# Reading an antibody interface on a FeoA-like domain, edit by edit

The surface this antibody Fv covers takes in both ends of the target chain and the strands that run beside them, a mix of exposed backbone, hydrophobic side chains and charged groups. The target is a ferrous iron transporter FeoA-like domain-containing protein from Planctomycetota, and the sequence used here may be just one domain of it.

Target sequence: MVNSVVSLKTLLPGQFGEVFRLEGRPEDIHRLEEFGLGRGTRIEMFRAGNPCIVRMGSNKVCLRLDRALDVLVRSVG

Starting design: VH: EVKLDETGGGLVQPGRPMKLSCVASGFTFSKYAMNWVRQSPEKGLEWVAQIESKSAKYETYYSDSVKGRFTISRDDSKSSVYLQMNNLRVEDMGIYYCTGFGHYIVYWGQGTSVTVSS VL: DVVMTQTPLSLPVSLGDQASISCRSSQSLLNSFGINALRWYLQKPGQSPKVLIYKASNLASGVPDRFSGSGSGTDFTLKISRVEAEDLGVYFCSQNTHDPATFGGGTKLEIK

Predicted starting complex, target first:
């Protein structure tokens, strides 16, 4: 039994996930990777919604996700 | 209300196959990984198999005790998960639950009994 | 695989007593996020397990506050401040920090 993969936008504030896969257009994926949202990155949902704010270590990143751009994370806990 | 309904259990002889089914309702089935967990008096609760959602490309995982003999599958259009059990052994006997995992929410069905007896 | 050891195997109580159940793991359950991925379940007679506590100390929705969970690393405790008849059954701990997830052997809470 392993932790399931979910969309980042389903996390509630204070919930954590590890980036599993980015889905979207190549240019959008590249941009998210430049922000540090690559596979294996540990993130926390800081403020849910759209846009949402996620924390990666000491950094906070504001993300606008939609049907064409999503971040899949492996849930923790 | 979330409901998971397992069927297909019964009496089977060692070496024979059996297929379990689980129908889900009350949540968006296609967004969740689904699992089979079994319970026996000798070994207690044991995880058996997992199938991920479409988003994770339906990846499958198996415990070492069933790898190569059991196959988990799902049909999102029917909100159903299945466990094909081949070459059943006496040690596979128990109550089989389908479970759904998301964040911290864990859904369990009522279970279906598998008796493996010569 | 991570071995989960529960004590006691059987816990006879009178209604209204405090109850305490121990769960120990063969490896630390503290994951890379600083979370102990330990759950407690209650399986009432003739029913499937139901989650009571997740992340070692968080009560699941609808669970009375007479239940509490504590511990970190390898040593965890479930407490019931005042046992009621509806609390009787078998309690299981489980870990989800390491693959595969594993379960404790259970503790039967029963009336003296």
């Amino acid at each position: 039994m392993v932790n399931s993969v979910v969309s980042l936008k389903t996390l509630l504030p204070g919930q954590f996930g590890e980036v599993f896969r980015l889905e979207g257009r190549p240019e959008d994926i590249h941009r998210l990777e430049e922000f540090g949202l690559g596979r294996g990155t540990r993130i926390e949902m800081f403020r849910a919604g759209n846009p949402c704010i996620v924390r990666m270590g000491s950094n906070k990143v504001c993300l606008r996700l939609d049907r064409a751009l999503d971040v899949l994370v492996r849930s923790v806990g | 209300e979330v409901k998971l309904d397992e069927t297909g259990g019964g009496l089977v002889q060692p070496g024979r196959p059996m297929k379990l089914s689980c129908v889900a309702s009350g949540f968006t089935f296609s967004k969740y990984a689904m699992n089979w967990v079994r319970q026996s008096p000798e070994k207690g609760l044991e995880w058996v198999a997992q199938i991920e959602s479409k988003s994770a490309k339906y990846e499958t995982y198996y415990s070492d005790s069933v790898k190569g003999r059991f196959t988990i599958s799902r049909d999102d259009s029917k909100s159903s998960v299945y466990l094909q059990m081949n070459n059943l052994r006496v040690e596979d006997m128990g109550i089989y639950y389908c479970t759904g995992f998301g964040h911290y929410i864990v859904y369990w069905g009522q279970g279906t009994s598998v008796t493996v007896s010569s | 695989d991570v071995v989960m050891t529960q004590t006691p195997l059987s816990l006879p109580v009178s209604l209204g007593d405090q109850a305490s159940i121990s769960c120990r793991s063969s490896q630390s359950l503290l994951n890379s996020f600083g979370i102990n991925a330990l759950r407690w379940y209650l399986q009432k007679p003739g029913q499937s397990p139901k989650v009571l506590i997740y992340k070692a100390s968080n009560l699941a929705s609808g669970v009375p506050d007479r239940f509490s969970g504590s511990g970190s690393g390898t040593d965890f405790t479930l407490k019931i401040s005042r046992v009621e008849a509806e609390d009787l059954g078998v309690y299981f701990c489980s870990q989800n920090t390491h693959d595969p997830a594993t379960f404790g052997g259970g503790t039967k809470l029963e009336i003296k």

Structures and outcomes alike are computed, with each edit's effect read from a predicted interface rather than measured. Residues are numbered sequentially along each chain, without an antibody numbering scheme.

At the start, residues from both antibody chains surround the target's M1, V2 and N3. CDR-H2 lies against the target's S4, V5, R21 and L72, and heavy-chain E52 forms a salt bridge with its R74. CDR-H3 and CDR-L1 cover the target's Q15, F16, V76 and G77. Each variant is made from, and compared with, the best design so far, which we call the parent sequence.

## 1. What does light-chain S32->Y do in CDR-L1?

The modelled interface is essentially unchanged, and the edit is not kept. Serine only grazes the target's R42, whereas tyrosine lies against it and forms a hydrogen bond. Meanwhile, heavy-chain Y104 loses its hydrogen bond to the target's V76 backbone, so gain and loss may cancel.

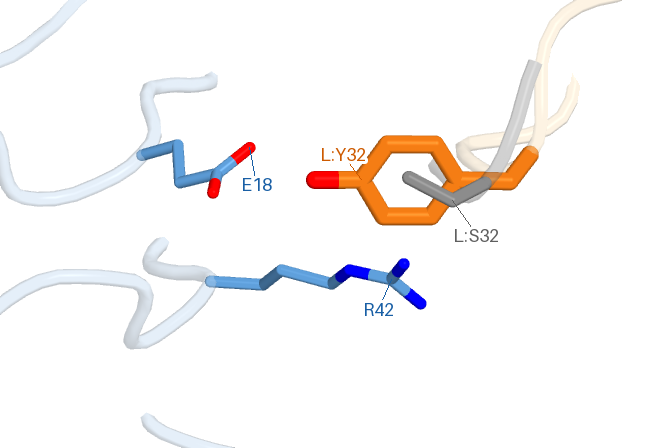
Light-chain S32->Y near the target's E18 and R42, with the old side chain in gray, the new one in orange and target residues in blue. In every panel, a dashed line is a polar contact in that particular model; the discussion ignores those that don't recur across predictions.

## 2. How does CDR-L3 respond to light-chain N96->Q?

The modelled interface holds steady, so the parent sequence stays. Asparagine hydrogen-bonds to the target's N3, and the longer glutamine does so through its backbone. Either amide seems acceptable here.

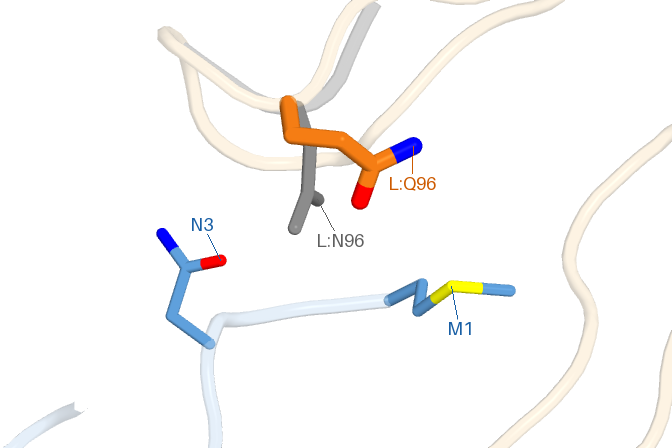
Light-chain N96->Q beside the target's M1 and N3.

## 3. What follows from heavy-chain A56->W in CDR-H2?

The modelled interface deteriorates sharply, and the edit is dropped. Alanine rests against the target's V5, but with tryptophan the antibody can no longer be placed reliably. A spot that suits a methyl group probably lacks room for an indole ring.

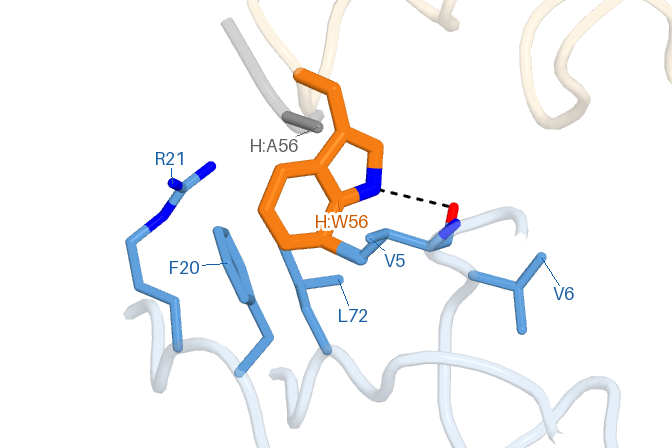
Heavy-chain A56->W with the target's V5, V6, F20, R21 and L72.

## 4. How does heavy-chain S55->A fare with light-chain R39->E?

This pair makes the modelled interface deteriorate and is set aside. In the parent sequence, heavy-chain S55 touches the target's L72 and makes a backbone hydrogen bond to R21, while light-chain R39 brushes the target's G77. The variant has no dependable binding geometry, so the lost hydroxyl and the reversed charge cannot be judged separately.

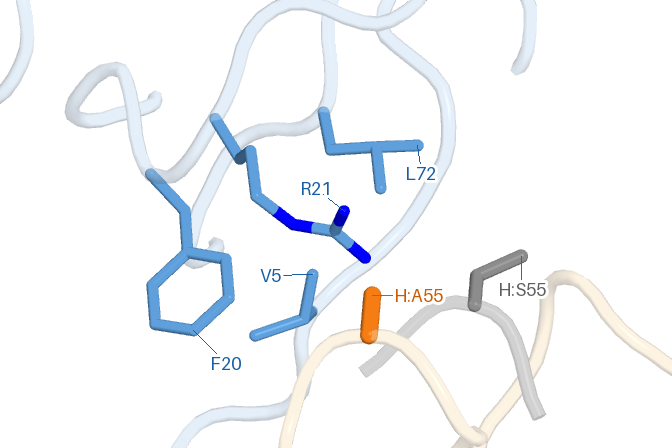
Heavy-chain S55->A near the target's V5, F20, R21 and L72.

## 5. What happens when light-chain S32->V joins light-chain A37->E?

The modelled interface deteriorates, and neither edit is carried forward. The original CDR-L1 serine skims the target's R42 and the alanine sits against G77, but the variant's placement is uncertain. G77 ends the target chain, so its terminal carboxylate might repel a glutamate, though this pair cannot establish that.

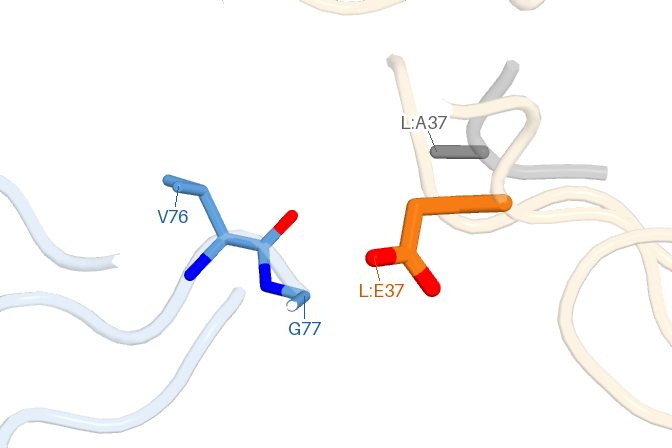
Light-chain A37->E beside the target's V76 and G77.

## 6. What do heavy-chain A33->V and N35->I do to CDR-H1?

Together they cause the modelled interface to deteriorate, leaving the parent sequence in place. Heavy-chain A33 lies just within reach of the target's S4, and N35 contacts its M1. No trustworthy complex emerges for the variant. These branched side chains may crowd the target's N-terminus, but either or both could be responsible.

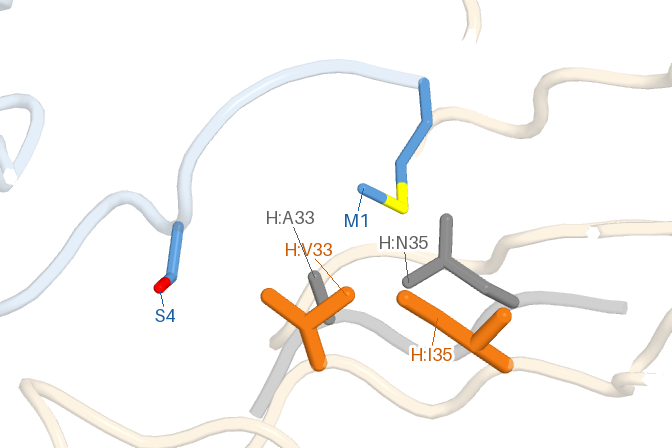
Heavy-chain A33->V and N35->I with the target's M1 and S4.

## 7. Does heavy-chain N35->D make a difference?

The modelled interface stays about level, and the edit is not adopted. Aspartate keeps the shape of asparagine and adds a negative charge, and the contact with the target's M1 fades to a light touch. A small polar residue appears sufficient in this background.

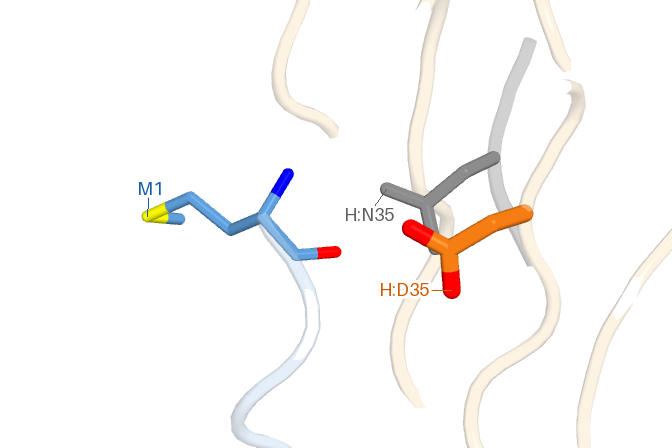
Heavy-chain N35->D next to the target's M1.

## 8. How does CDR-H3 take heavy-chain G102->D and Y104->F?

There is no appreciable change in the modelled interface, so the parent sequence stands. Position 102 makes no consistent target contact with either residue. Phenylalanine at 104 still lies on the target's Q15 but gives up tyrosine's contact with G77 and its hydrogen bond to the V76 backbone. Light-chain A37 also loses touch with G77. The tyrosine hydroxyl looks dispensable in this setting.

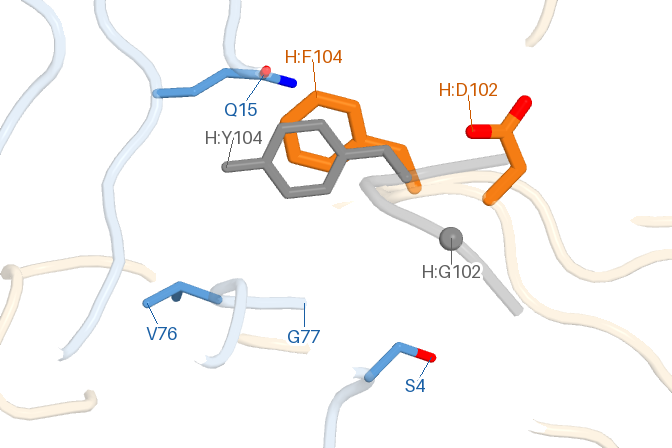
Heavy-chain G102->D and Y104->F with the target's S4, Q15, V76 and G77.

## 9. What comes of pairing heavy-chain S55->Q with light-chain S32->V?

The modelled interface improves, and this variant becomes the parent sequence. Glutamine keeps serine's backbone hydrogen bond to the target's R21 and its contact with L72, while the longer side chain adds hydrogen bonds to E23 and D70. An amide is a good donor for such acidic partners.

Light-chain V32 settles against the target's R42, which serine hardly reached. Elsewhere, light-chain N96 gains a backbone hydrogen bond to the target's N3, and heavy-chain Y104 loses its bond to the V76 backbone. This variant alone cannot divide the credit between the edits.

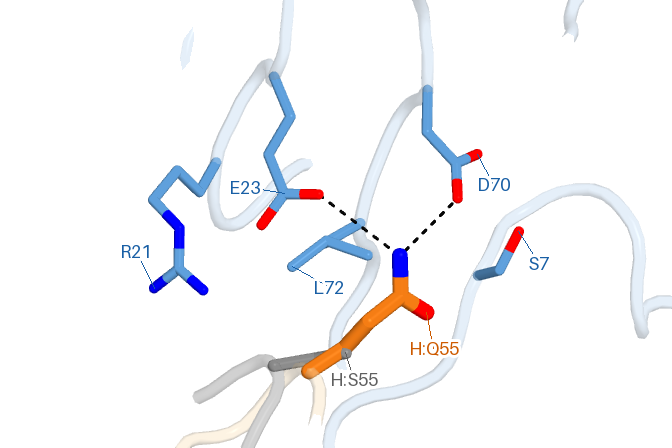
Heavy-chain S55->Q with the target's S7, R21, E23, D70 and L72.

## 10. What is the effect of heavy-chain T99->K in CDR-H3?

The modelled interface deteriorates, and threonine is retained. Lysine makes fuller contact with the target's M1 than threonine does, and heavy-chain H103 shifts away from the target's S75 to touch T10 and hydrogen-bond to its backbone. A positive charge beside a hydrophobic N-terminal residue may be costly, as may the loop's rearrangement.

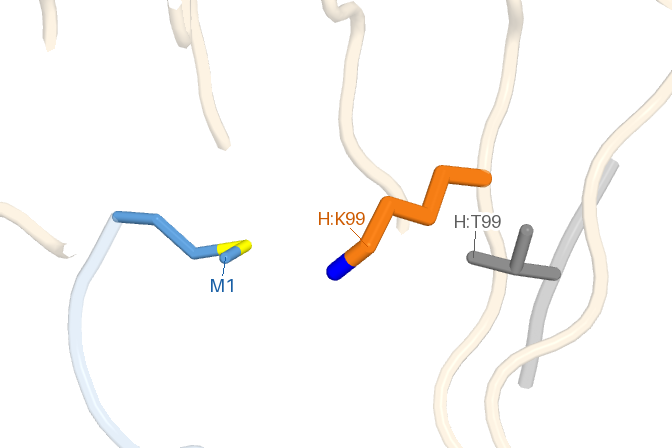
Heavy-chain T99->K beside the target's M1.

## 11. Where does light-chain I35->Y take the design?

The modelled interface improves greatly, giving a new parent sequence. Like isoleucine, tyrosine lies against the target's F16, but its hydroxyl can also hydrogen-bond, and a bond to the V76 backbone appears.

Heavy-chain H103 moves as well. It gives up packing against the target's V6, L11 and S75, hydrogen-bonds to S75 and the V76 backbone, and contacts G77. The gain plausibly comes from both chains now holding the target's C-terminal tail.

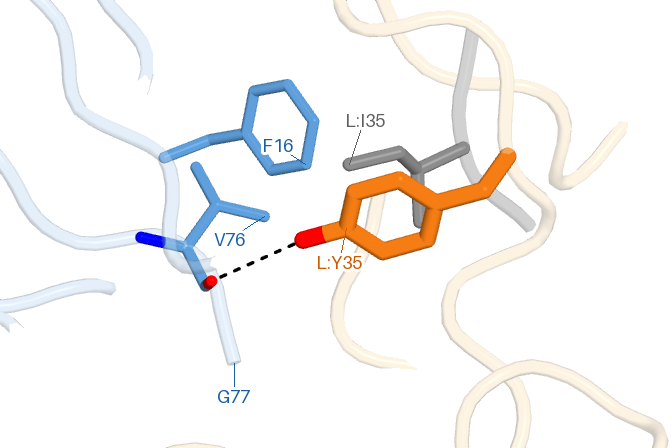
Light-chain I35->Y with the target's F16, V76 and G77.

## 12. What does the reversion heavy-chain Q55->S show?

A large deterioration of the modelled interface follows, so glutamine stays. Serine preserves the backbone hydrogen bond to the target's R21 and the L72 contact, but the bonds to E23 and D70 disappear. Heavy-chain W47 also loses the target's V2, and heavy-chain H103 trades its S75 bond and G77 contact for a bond to Q15. Because light-chain V32 is still present, this isolates the value of glutamine, which probably lies in reaching the acidic pair.

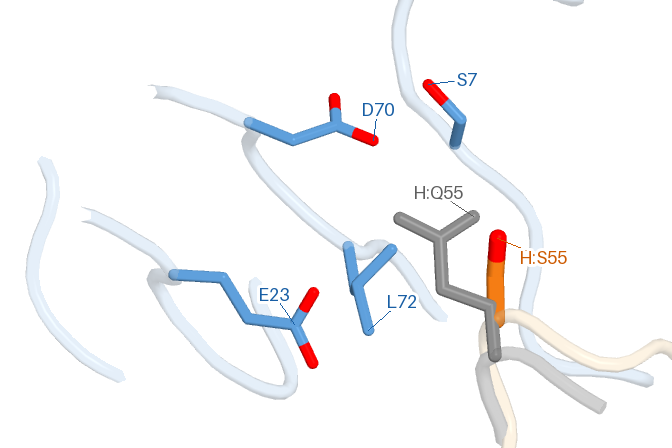
Heavy-chain Q55->S near the target's S7, E23, D70 and L72.

## 13. How do heavy-chain Y32->F and H103->S work together?

With both edits the modelled interface deteriorates, and they are discarded. In CDR-H1, phenylalanine keeps tyrosine's contact with the target's T10 and adds V6. In CDR-H3, histidine contacts the target's Q15, V76 and G77 and hydrogen-bonds to S75 and the V76 backbone, whereas serine only grazes Q15. Losing the imidazole is the likelier cause, although neither edit is tested alone.

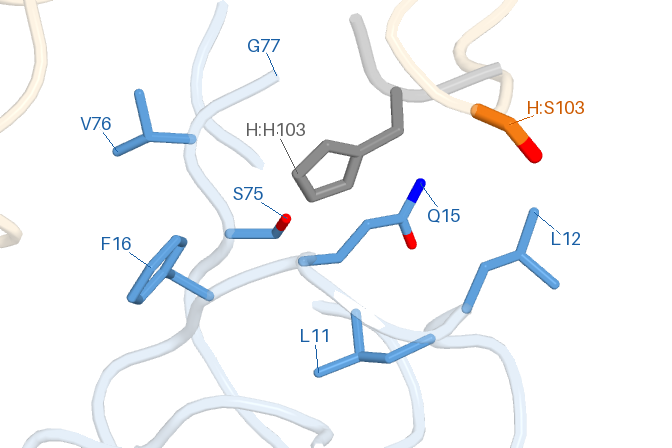
Heavy-chain H103->S with the target's Q15, S75, V76, G77 and neighbouring residues.

## 14. What changes with heavy-chain Y104->L?

The modelled interface deteriorates, so tyrosine remains. Leucine still touches the target's Q15 and G77 but lacks the hydrogen bond that tyrosine now makes to the G14 backbone. Neighbouring heavy-chain H103 loses its V76 backbone bond and G77 contact. Since phenylalanine is tolerated in variant 8, albeit in another background, the flat ring may matter more than the hydroxyl.

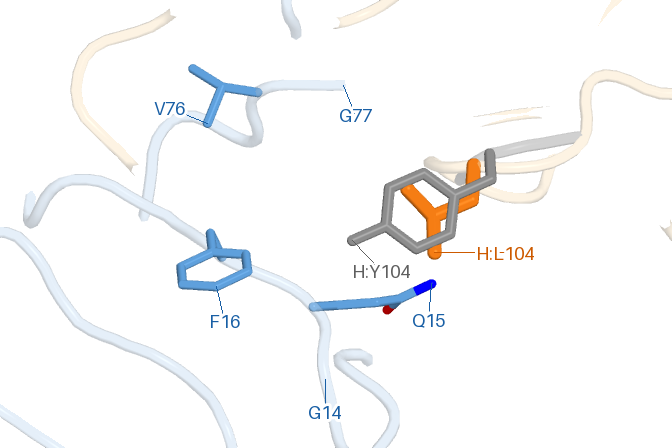
Heavy-chain Y104->L with the target's G14, Q15, F16, V76 and G77.

## 15. How does the design respond to light-chain Y35->L?

Here the modelled interface deteriorates steeply, and the parent sequence is kept. Leucine maintains contact with the target's F16 but not the hydrogen bond to the V76 backbone. Heavy-chain H103 loses its own V76 bond and its G77 contact, turning toward the target's T10 and L11. Both isoleucine and leucine thus fall well short of tyrosine, suggesting that hydrophobic contact with F16 is only part of the job.

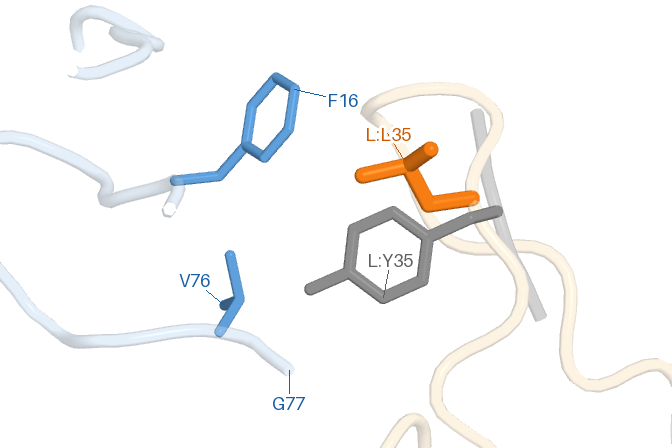
Light-chain Y35->L beside the target's F16, V76 and G77.

## 16. What does light-chain R39->T do in CDR-L1?

The modelled interface deteriorates markedly, and the edit is rejected. Arginine makes only glancing contact with the target's G77, and threonine makes no consistent contact. That small difference hardly explains the result, but heavy-chain H103 and Y104 also lose their hydrogen bonds to the target's V76 and G14 backbones, respectively. Arginine may support CDR-H3 or offset the charge at the target's C-terminus.

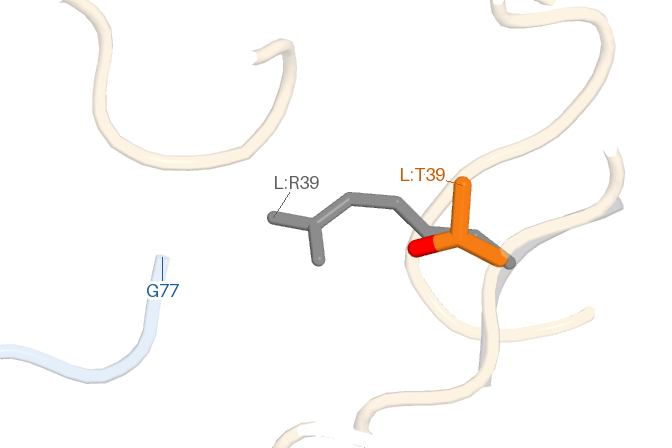
Light-chain R39->T near the target's G77.

## 17. And what about light-chain R39->Y?

This edit also brings a large deterioration in the modelled interface and is not kept. Tyrosine packs against the target's G77 and hydrogen-bonds to its backbone, going well beyond arginine's light touch, and light-chain Y35 gains the same interactions. Yet the CDR-H3 bonds to the target's V76 and G14 vanish again, and heavy-chain Y104 leaves Q15. Extra contact with G77 apparently cannot replace arginine's charge or its support of that loop.

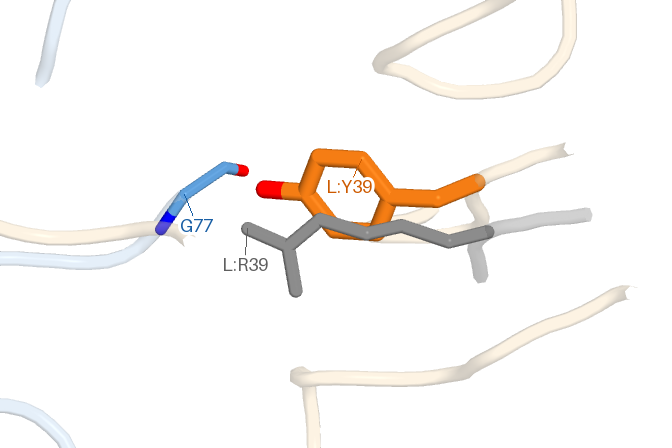
Light-chain R39->Y near the target's G77.

## 18. What results from heavy-chain N35->D with light-chain F33->L?

The modelled interface deteriorates severely, so the parent sequence is unchanged. Heavy-chain N35 contacts the target's M1, and light-chain F33 spreads across the target's F16, G17, R42 and V76. The variant cannot be positioned with confidence. Because heavy-chain N35->D is neutral in variant 7, suspicion falls on losing the broad aromatic ring, though the background differs and the edits could interact.

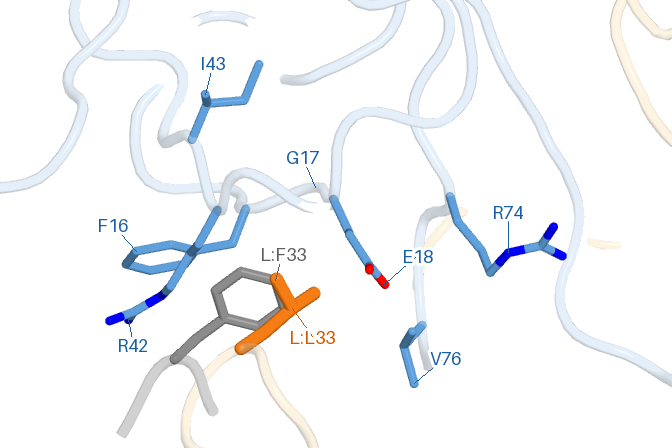
Light-chain F33->L with the target's F16, G17, R42, V76 and neighbouring residues.

## What does this target want from a binder?

The best design is variant 11, which carries heavy-chain S55->Q, light-chain S32->V and light-chain I35->Y. Its modelled interface is confidently predicted and much improved over the start.

Final design: VH: EVKLDETGGGLVQPGRPMKLSCVASGFTFSKYAMNWVRQSPEKGLEWVAQIESKQAKYETYYSDSVKGRFTISRDDSKSSVYLQMNNLRVEDMGIYYCTGFGHYIVYWGQGTSVTVSS VL: DVVMTQTPLSLPVSLGDQASISCRSSQSLLNVFGYNALRWYLQKPGQSPKVLIYKASNLASGVPDRFSGSGSGTDFTLKISRVEAEDLGVYFCSQNTHDPATFGGGTKLEIK

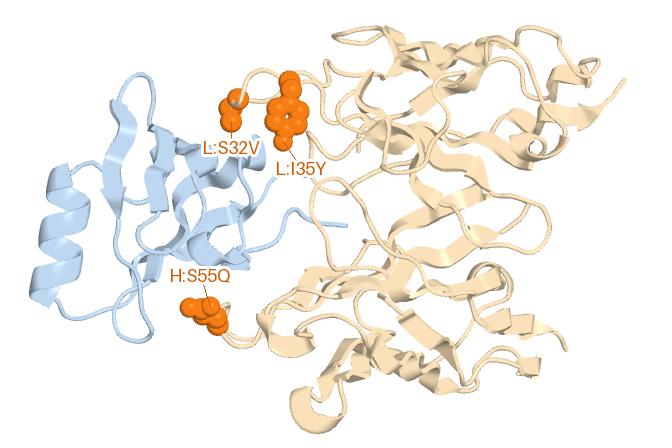
The final complex, with the target in pale blue, the binder in pale orange and the side chains that differ from the start as orange spheres.

The predictions favor a binder that holds both ends of the target. At the C-terminal end, they favor tyrosine at light-chain 35, which combines contact with the target's F16 and a hydrogen bond to the V76 backbone. Arginine is preferred at light-chain 39, despite its slight direct contact, and an aromatic ring at heavy-chain 104. Heavy-chain H103 and light-chain F33 also look worth keeping, though both are changed only in paired edits. Light-chain V32 touches the target's R42, but its own contribution is unresolved.

In CDR-H2, the predictions favor glutamine at heavy-chain 55, long enough to reach the target's E23 and D70, and a small residue at 56 against V5. The target's N-terminal residues are held throughout by heavy-chain W47, Q50 and Y61 and light-chain D99 and A101. These positions are untested, as is heavy-chain E52 with its salt bridge to the target's R74.

The predictions disfavor tryptophan at heavy-chain 56, lysine at heavy-chain 99, the branched pair at heavy-chain 33 and 35, and leucine in place of the tyrosines at light-chain 35 and heavy-chain 104. They also warn against judging an edit by its own new contacts, since a side chain can touch more of the target while CDR-H3 loses its hold nearby.